The surface we are looking at is mostly one face of a helical stretch, with a little help from side chains earlier in the sequence. It belongs to a DNA-binding MarR family transcriptional regulator from Desulfobotulus, and an 80-residue minibinder covers it with its second and third helices. Every structure and outcome here is a computed prediction, untested by experiment.

The target sequence: MDDKRLFYLIHRVHGKLSHAVDQFLWDRLQITSAQLMALFYIRDHDGCLLKDLGEGIQLKSSGITGLVRRMEKNGLIRRTTCPHDGRGFRLYISPEGERIASGAMPMVAALNGIIREGFSVEEMDTVFRFLNTLLERLSGSLSFHPGQEGQDNGGRDPAV

The starting binder: DDLEELMKRLAERNPEFAEGFAEFLEFFKRLAKRMSPKTLKRIFEDALKELFDFFGLSEEEYAELKEIAFKVFKEEVLNQ

Predicted starting complex, target first:
């Protein structure tokens, strides 16, 4: 029998995907899934600001700052400062970051092919619409603990 | 041979693609142990298009290289 409890089904699928993807990424490329998502975003939006990245991959500014610092330390990206104009840092993918993203893409493409197999274009369009609509609904407005919004507590950075 | 020709042409258009395509074939060799050739071919076709797009190859370049990519897939993955 198919599980129809949507929250639990999404959680279980995410868990299976994470285990399959994270092990490969770490063993072959020494990166995390979050770092890969950031690499793809920065590759597509070269010269983006930290806030652009945070919005693009659904991380709060405090979480994104730590992620970017670790990626820079590992040589995956570089920052270009503009100290006189005060706009902060622009992010660029490094040659090593491009190589890592390129090395991950074969697995991503194969996985997407597996995921789509057996579904029509129309069926997949519905799935894309559902998932993207869900992302929109969950961004920024759904909180079960209203007093925690706006708190910076290091390890409790809700997705917005 | 077809593999060497394909890898050379991919590298000429995008040097990192040749390395990526080799890894792509290795994934499919592992999948071949668990899937029928018919199912695997459909997955390969979908995945190949996405891979070409990622490395910036145009629809025209995909159409140009698709047939040899499938010959390589048959030779390296299905007939291993």
């Amino acid at each position: 029998m198919d599980d129809k409890r949507l929250f639990y089904l999404i959680h279980r699928v995410h868990g299976k995907l994470s285990h399959a993807v994270d092990q490969f990424l770490w063993d072959r490329l020494q990166i995390t899934s979050a770092q890969l998502m950031a690499l793809f975003y920065i590759r597509d939006h070269d010269g983006c600001l930290l806030k652009d990245l945070g919005e693009g991959i659904q991380l709060k500014s405090s979480g994104i700052t730590g992620l970017v610092r670790r990626m820079e330390k590992n040589g995956l990206i570089r920052r270009t400062t503009c100290p006189h104009d005060g706009r902060g840092f622009r992010l660029y993918i490094s040659p090593e970051g491009e190589r890592i993203a390129s090395g991950a893409m074969p697995m991503v493409a194969a996985l997407n092919g597996i995921i789509r197999e057996g579904f029509s274009v129309e069926e997949m369009d519905t799935v894309f619409r559902f998932l993207n609509t869900l992302l929109e609904r969950l961004s920024g407005s759904l909180s079960f603990h209203p007093g925690q919004e706006g708190q910076d507590n290091g390890g409790r950075d809700p997705a917005v | 041979d077809d593999l060497e020709e394909l890898m050379k042409r991919l590298a000429e258009r995008n040097p990192e693609f040749a390395e990526g395509f080799a890894e792509f074939l290795e994934f499919f060799k592992r999948l071949a142990k668990r899937m029928s050739p018919k199912t695997l071919k459909r997955i390969f076709e979908d995945a190949l298009k996405e891979l070409f797009d990622f490395f910036g190859l145009s629809e025209e370049e995909y159409a140009e290289l698709k047939e040899i990519a499938f010959k390589v897939f048959k030779e390296e993955v299905l007939n291993q």

Mutations are always in the binder, and each design is built on the running best and compared with it.

We begin with Glu16Ile and Gly20Ile. Glu16 hydrogen-bonds to the target's Ser102 and lies near the like charge of its Glu98, while Gly20 grazes its Pro106. The design scores far below the start. The model cannot place it reliably; perhaps isoleucine, branched close to the backbone, is awkward at one of these helical sites.

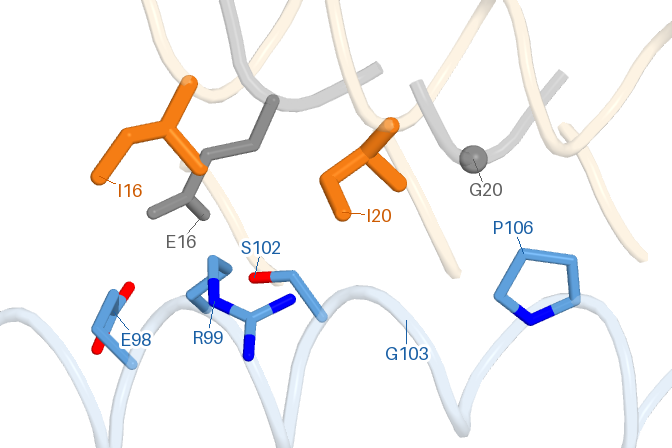
Glu16Ile and Gly20Ile near the target's Glu98, Ser102 and Pro106, with old side chains gray, new ones orange and target residues blue. Each close-up shows one of several predicted models, with close polar atoms joined by dashes; only those that persist from model to model count as bonds in the text.

Design two combines Gly20Ala with Phe54Tyr. Gly20 hardly reaches the target, whereas Phe54 lies among its Phe40, Arg43, Ala101, Ser102 and Met105. The calculation favors the pair, which becomes the running best. Ala20 now rests on Pro106, and Tyr54 adds a hydrogen bond to Arg43 while losing Ala101. Alanine plausibly fills a small gap and steadies the helix, but either mutation could be responsible.

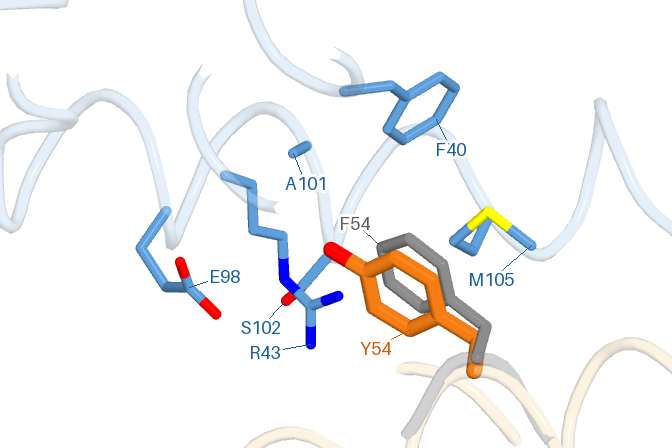
Phe54Tyr among the target's Phe40, Arg43, Ser102 and Met105.

Next come Glu23Tyr and Phe24Val. Both original residues lean on the target's Pro106, and Glu23 forms a salt bridge with its Arg28. By the model, this design is much less likely to bind. No dependable pose emerges, so we can only suspect the missing charge or the smaller side chain at 24.

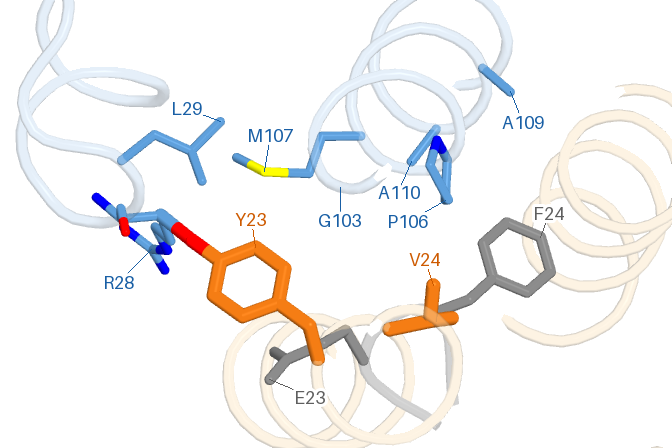
Glu23Tyr and Phe24Val near the target's Arg28 and Pro106.

At the same two positions over the target's Pro106, we try Glu23Asp and Phe24Tyr. The result falls far below the running best, again without a trustworthy pose. Aspartate keeps the charge but has less reach and suits helices less well, and tyrosine adds a polar group; either might contribute.

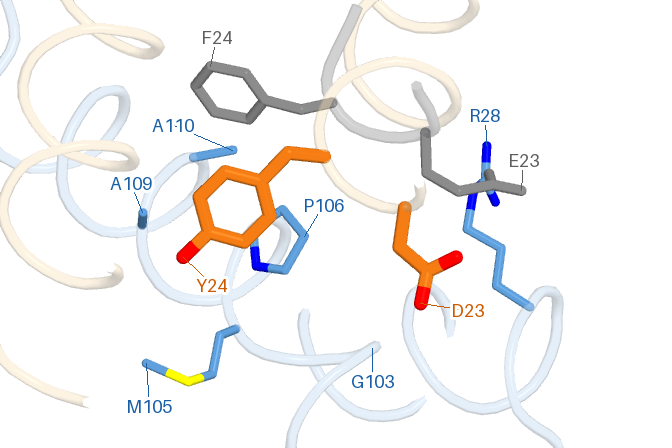
Glu23Asp and Phe24Tyr near the target's Arg28, Pro106 and Ala110.

Design five is Phe24Leu alone, replacing a ring that touches the target's Pro106. It scores about level, and we keep phenylalanine. Leucine holds the proline contact, although elsewhere the binder's Glu16 loses its hydrogen bond to the target's Ser102. Apparently this site does not require an aromatic ring.

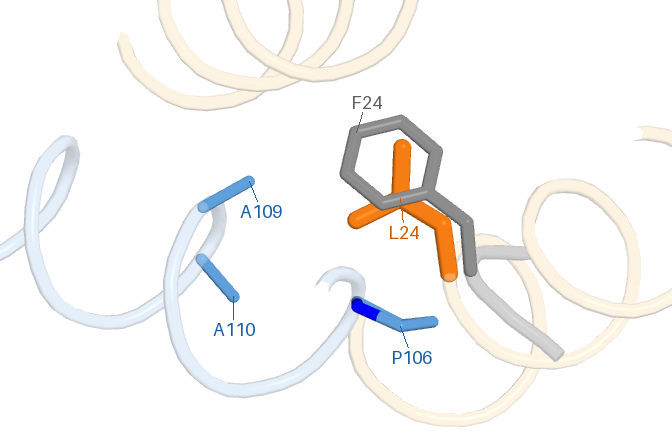
Phe24Leu beside the target's Pro106, Ala109 and Ala110.

Moving to the third helix, Asp46Thr changes a residue that, in the running best, lies against the target's Arg116. This mutation is predicted to stabilize the complex, and we carry it forward. Thr46 settles on the target's Gly113. Glycine has no side chain, so threonine's methyl group may cover that exposed stretch of helix better than a carboxylate does.

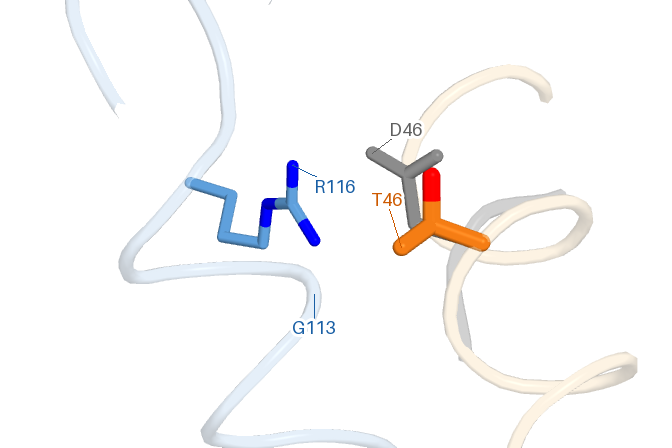
Asp46Thr beside the target's Gly113 and Arg116.

About a turn away, Ile43Val trims a side chain touching the target's Gly113, Ile114 and Glu117. The calculation shows no real preference, so isoleucine stays. Valine reaches the same partners, suggesting that the extra carbon adds little.

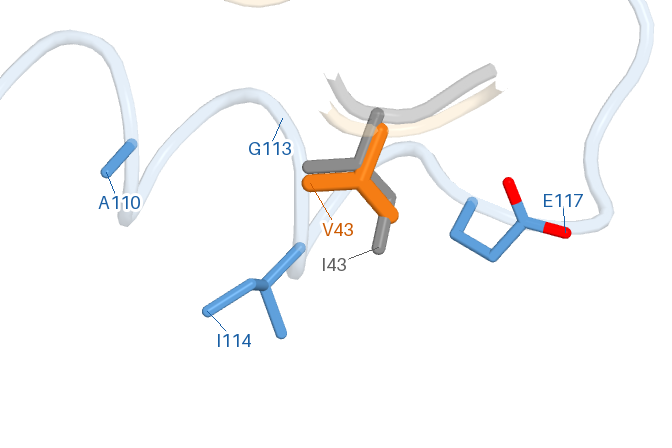
Ile43Val near the target's Gly113, Ile114 and Glu117.

Now take Ala20Phe with Glu23Phe. Both old residues touch the target's Pro106, and Glu23 also pairs with its Arg28. The design is strongly disfavored by the calculation, which finds no convincing placement. Two large rings may crowd the proline, and the salt bridge is no longer possible.

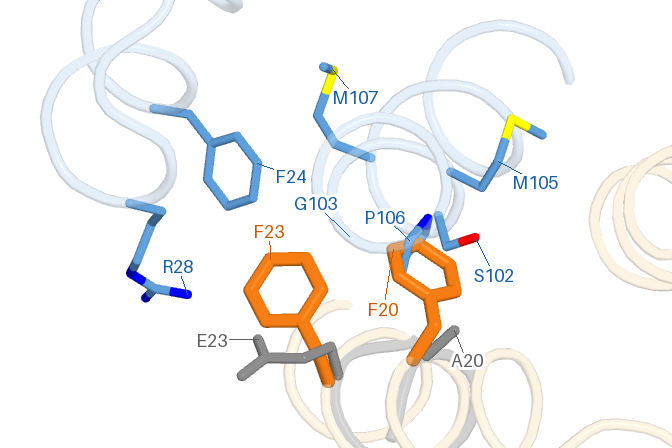
Ala20Phe and Glu23Phe, laid onto the earlier design's pose, near the target's Arg28 and Pro106.

Design nine pairs Arg42Lys with Leu51Ala. Arg42 makes a salt bridge with the target's Glu117, and Leu51 sits against its Met105. Together they are predicted to destabilize the complex greatly, leaving its geometry uncertain. Since lysine keeps the charge, lost hydrophobic bulk at 51 is a reasonable suspect, though it is not tested alone.

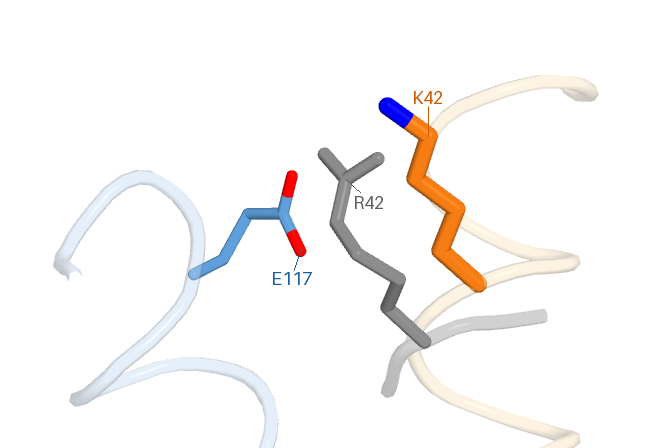
Arg42Lys beside the target's Glu117.

We turn to Ala20Tyr and Glu50Ile. Ala20 rests on the target's Pro106, while Glu50 touches its Ala109 and hydrogen-bonds to its Asn112. This design scores below the running best. Tyr20 finds room, spreading over Ser102, Gly103 and Pro106 and bonding to the backbone of Arg99. Ile50 keeps its neighbors but cannot form the hydrogen bond, and the binder's Tyr54 loses one to the target's Arg43. Those losses may outweigh the added contact.

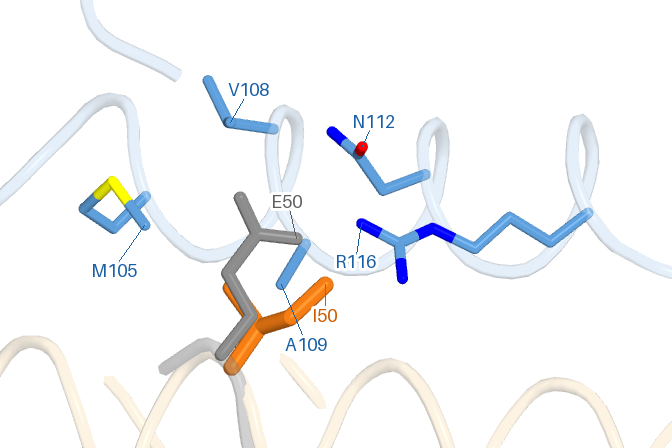
Glu50Ile near the target's Ala109 and Asn112.

Phe24Tyr returns on its own, adding a hydroxyl to the ring on the target's Pro106. The model makes this design less likely to bind. The contacts are unchanged and do not explain why. Given that leucine is tolerated, a polar tip may simply be unwelcome on this nonpolar patch.

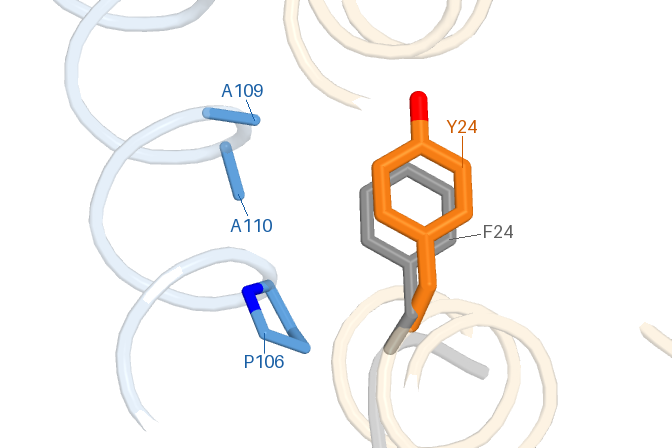
Phe24Tyr beside the target's Pro106, Ala109 and Ala110.

In design twelve we have Glu16Asp and Arg42Glu. Glu16 touches the target's Arg99 and bonds to its Ser102, and Arg42 pairs with its Glu117. The calculation heavily disfavors the combination and cannot settle on a pose. Putting an acid opposite Glu117 probably turns attraction into repulsion, and the shorter aspartate may add to the cost.

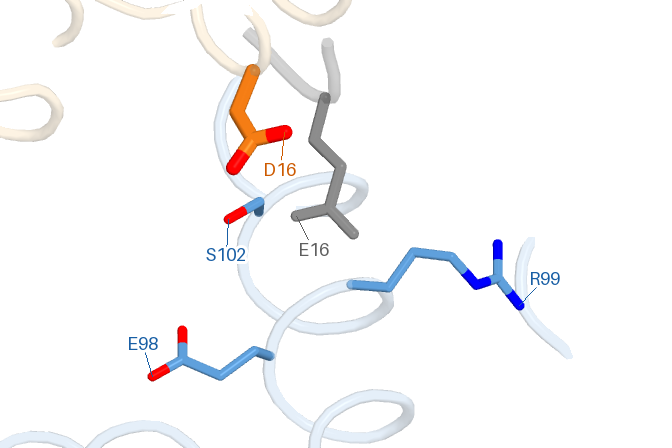
Glu16Asp near the target's Glu98, Arg99 and Ser102.

Then come Glu16Lys and Ala20Gly, replacing the partners of the target's Arg99 and Ser102, and of its Pro106. A large destabilization of the complex is predicted. Lys16 only brushes Ser102, Gly20 only brushes Pro106, and the binder's Glu23 also slips off the proline. This end of the second helix seems to loosen its hold.

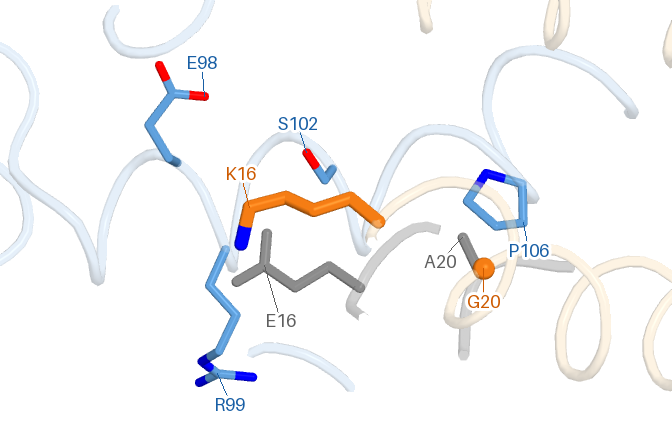
Glu16Lys and Ala20Gly near the target's Arg99, Ser102 and Pro106.

Glu50Asn and Phe55Leu shorten two residues of the third helix. Glu50 bonds to the target's Asn112, and Phe55 lies on its Ser102. The design scores far below the running best. Asn50 retains only Ala109, Leu55 has no lasting partner, and the binder's Ala20 leaves the target's Pro106. Both new side chains may lack the necessary reach.

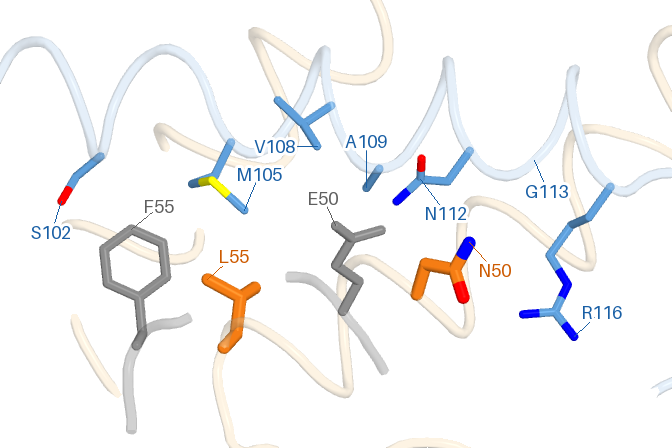
Glu50Asn and Phe55Leu near the target's Ser102, Ala109 and Asn112.

Design fifteen carries Leu31Ile and Glu50Tyr. Leu31 meets the target's Ile114, and Glu50 again starts out bonded to its Asn112. The pair is disfavored by the calculation. Ile31 scarcely reaches Ile114, and Tyr50 touches Ala109 and Asn112 without the hydrogen bond. Every replacement at 50 has lost that bond, which hints that it matters, although each came with a second mutation.

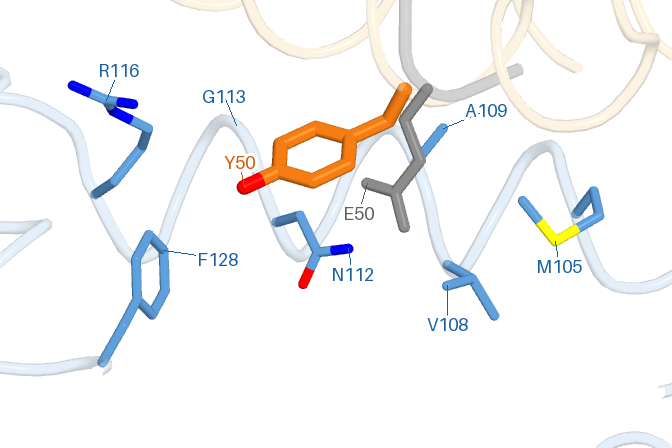
Glu50Tyr near the target's Ala109, Asn112 and Arg116.

With Glu23Arg and Arg42His, we alter the residues salt-bridged to the target's Arg28 and Glu117. Binding becomes less likely, by the model. Arg23 still touches Pro106 and His42 hydrogen-bonds to Glu117, but neither salt bridge survives. Poorer charge matching is the likely reason.

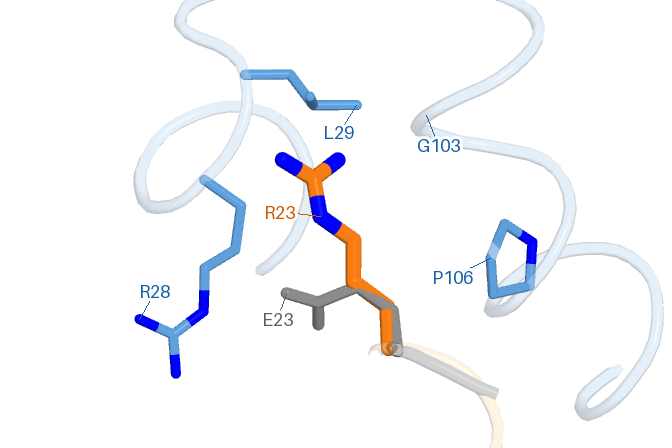
Glu23Arg near the target's Arg28 and Pro106.

Ala47Trp puts the largest side chain where a methyl group meets the target's Ala109. It is predicted to destabilize the complex severely, and no reliable pose remains. The helices probably approach too closely here to admit an indole ring.

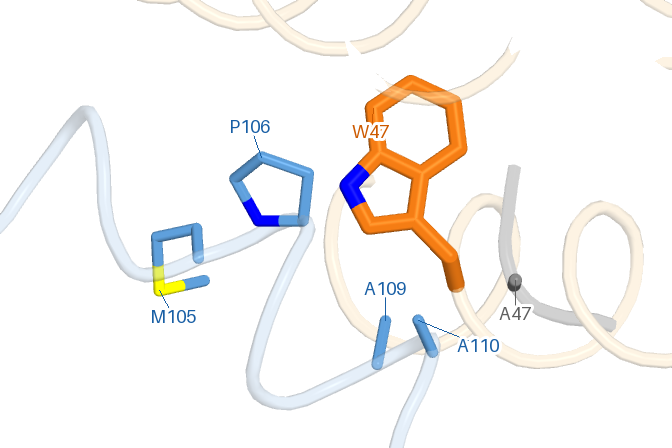
Ala47Trp near the target's Pro106, Ala109 and Ala110.

Design eighteen brings Glu16Leu and Tyr54Phe. Glu16 bonds to the target's Ser102 and touches its Arg99, while Tyr54 bonds to its Arg43 and the backbone of Ser102. The design scores above the running best and takes its place. Leu16 lies along Glu98, Arg99 and Ser102. Phe54 regains Phe40 and Ala101, with a backbone hydrogen bond to Arg43, and elsewhere the binder's Met35 reaches the target's Ile114. Nonpolar packing seems to repay the lost polar contacts, though we cannot divide the credit.

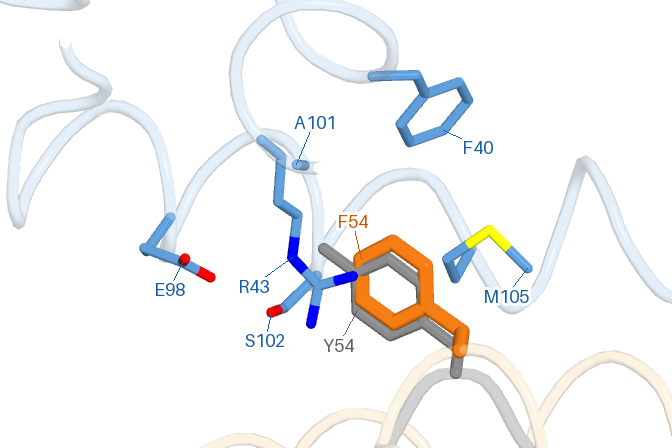
Tyr54Phe among the target's Phe40, Arg43, Ala101 and Met105.

On that background we try Phe24Leu and Thr39Lys, whose original residues touch the target's Pro106 and Glu117 respectively. The calculation leaves the design essentially tied, and neither mutation is kept. Both new residues hold the same partners, and Lys39 forms no salt bridge with Glu117, which may be why its charge brings no evident gain.

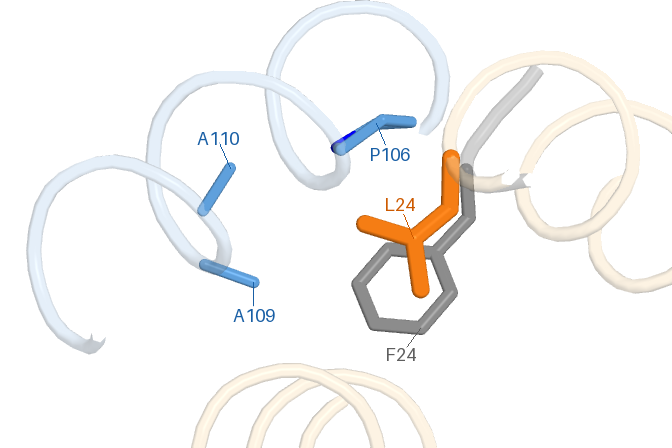
Phe24Leu near the target's Pro106, Ala109 and Ala110.

The overall best is therefore design eighteen, which differs from the start by Glu16Leu, Gly20Ala and Asp46Thr. It scores far above the start, and the model is confident in its interface.

Its sequence: DDLEELMKRLAERNPLFAEAFAEFLEFFKRLAKRMSPKTLKRIFETALKELFDFFGLSEEEYAELKEIAFKVFKEEVLNQ

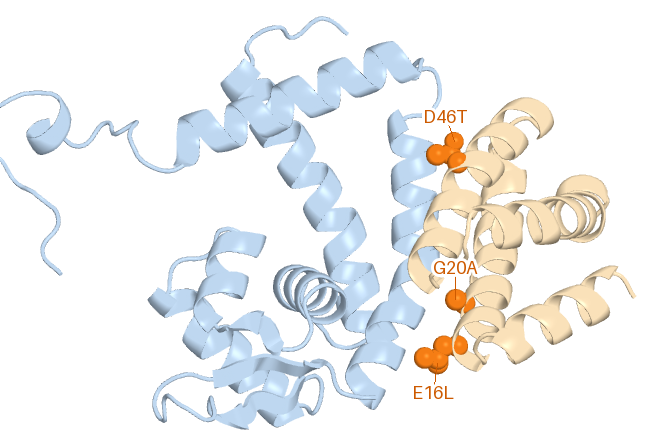
The final complex, with the target pale blue, the binder pale orange and side chains that differ from the start as orange spheres.

So what does this target want? The predictions favor a close, largely nonpolar fit along its helix from Glu98 to Ile114. On the binder's second helix, that means leucine at 16, alanine at 20, and phenylalanine or leucine at 24, with Phe27, Phe28 and Leu31 continuing the contact. On the third, it means isoleucine or valine at 43, threonine at 46 and a small residue at 47, followed by the bulk of Leu51, Phe54 and Phe55 around the target's Ser102 and Met105.

Among polar residues, the predictions favor keeping the binder's Arg42 opposite the target's Glu117, and its Glu50 bonded to the target's Asn112. Glu23 also seems worth keeping, although its salt bridge is absent from the final model. All three inferences rest on paired mutations.

The clearest things to avoid are tryptophan at 47 and tyrosine at 24, each disfavored on its own. More tentatively, the predictions argue against bulky residues at 20, an acid at 42, and smaller side chains at 51 or 55.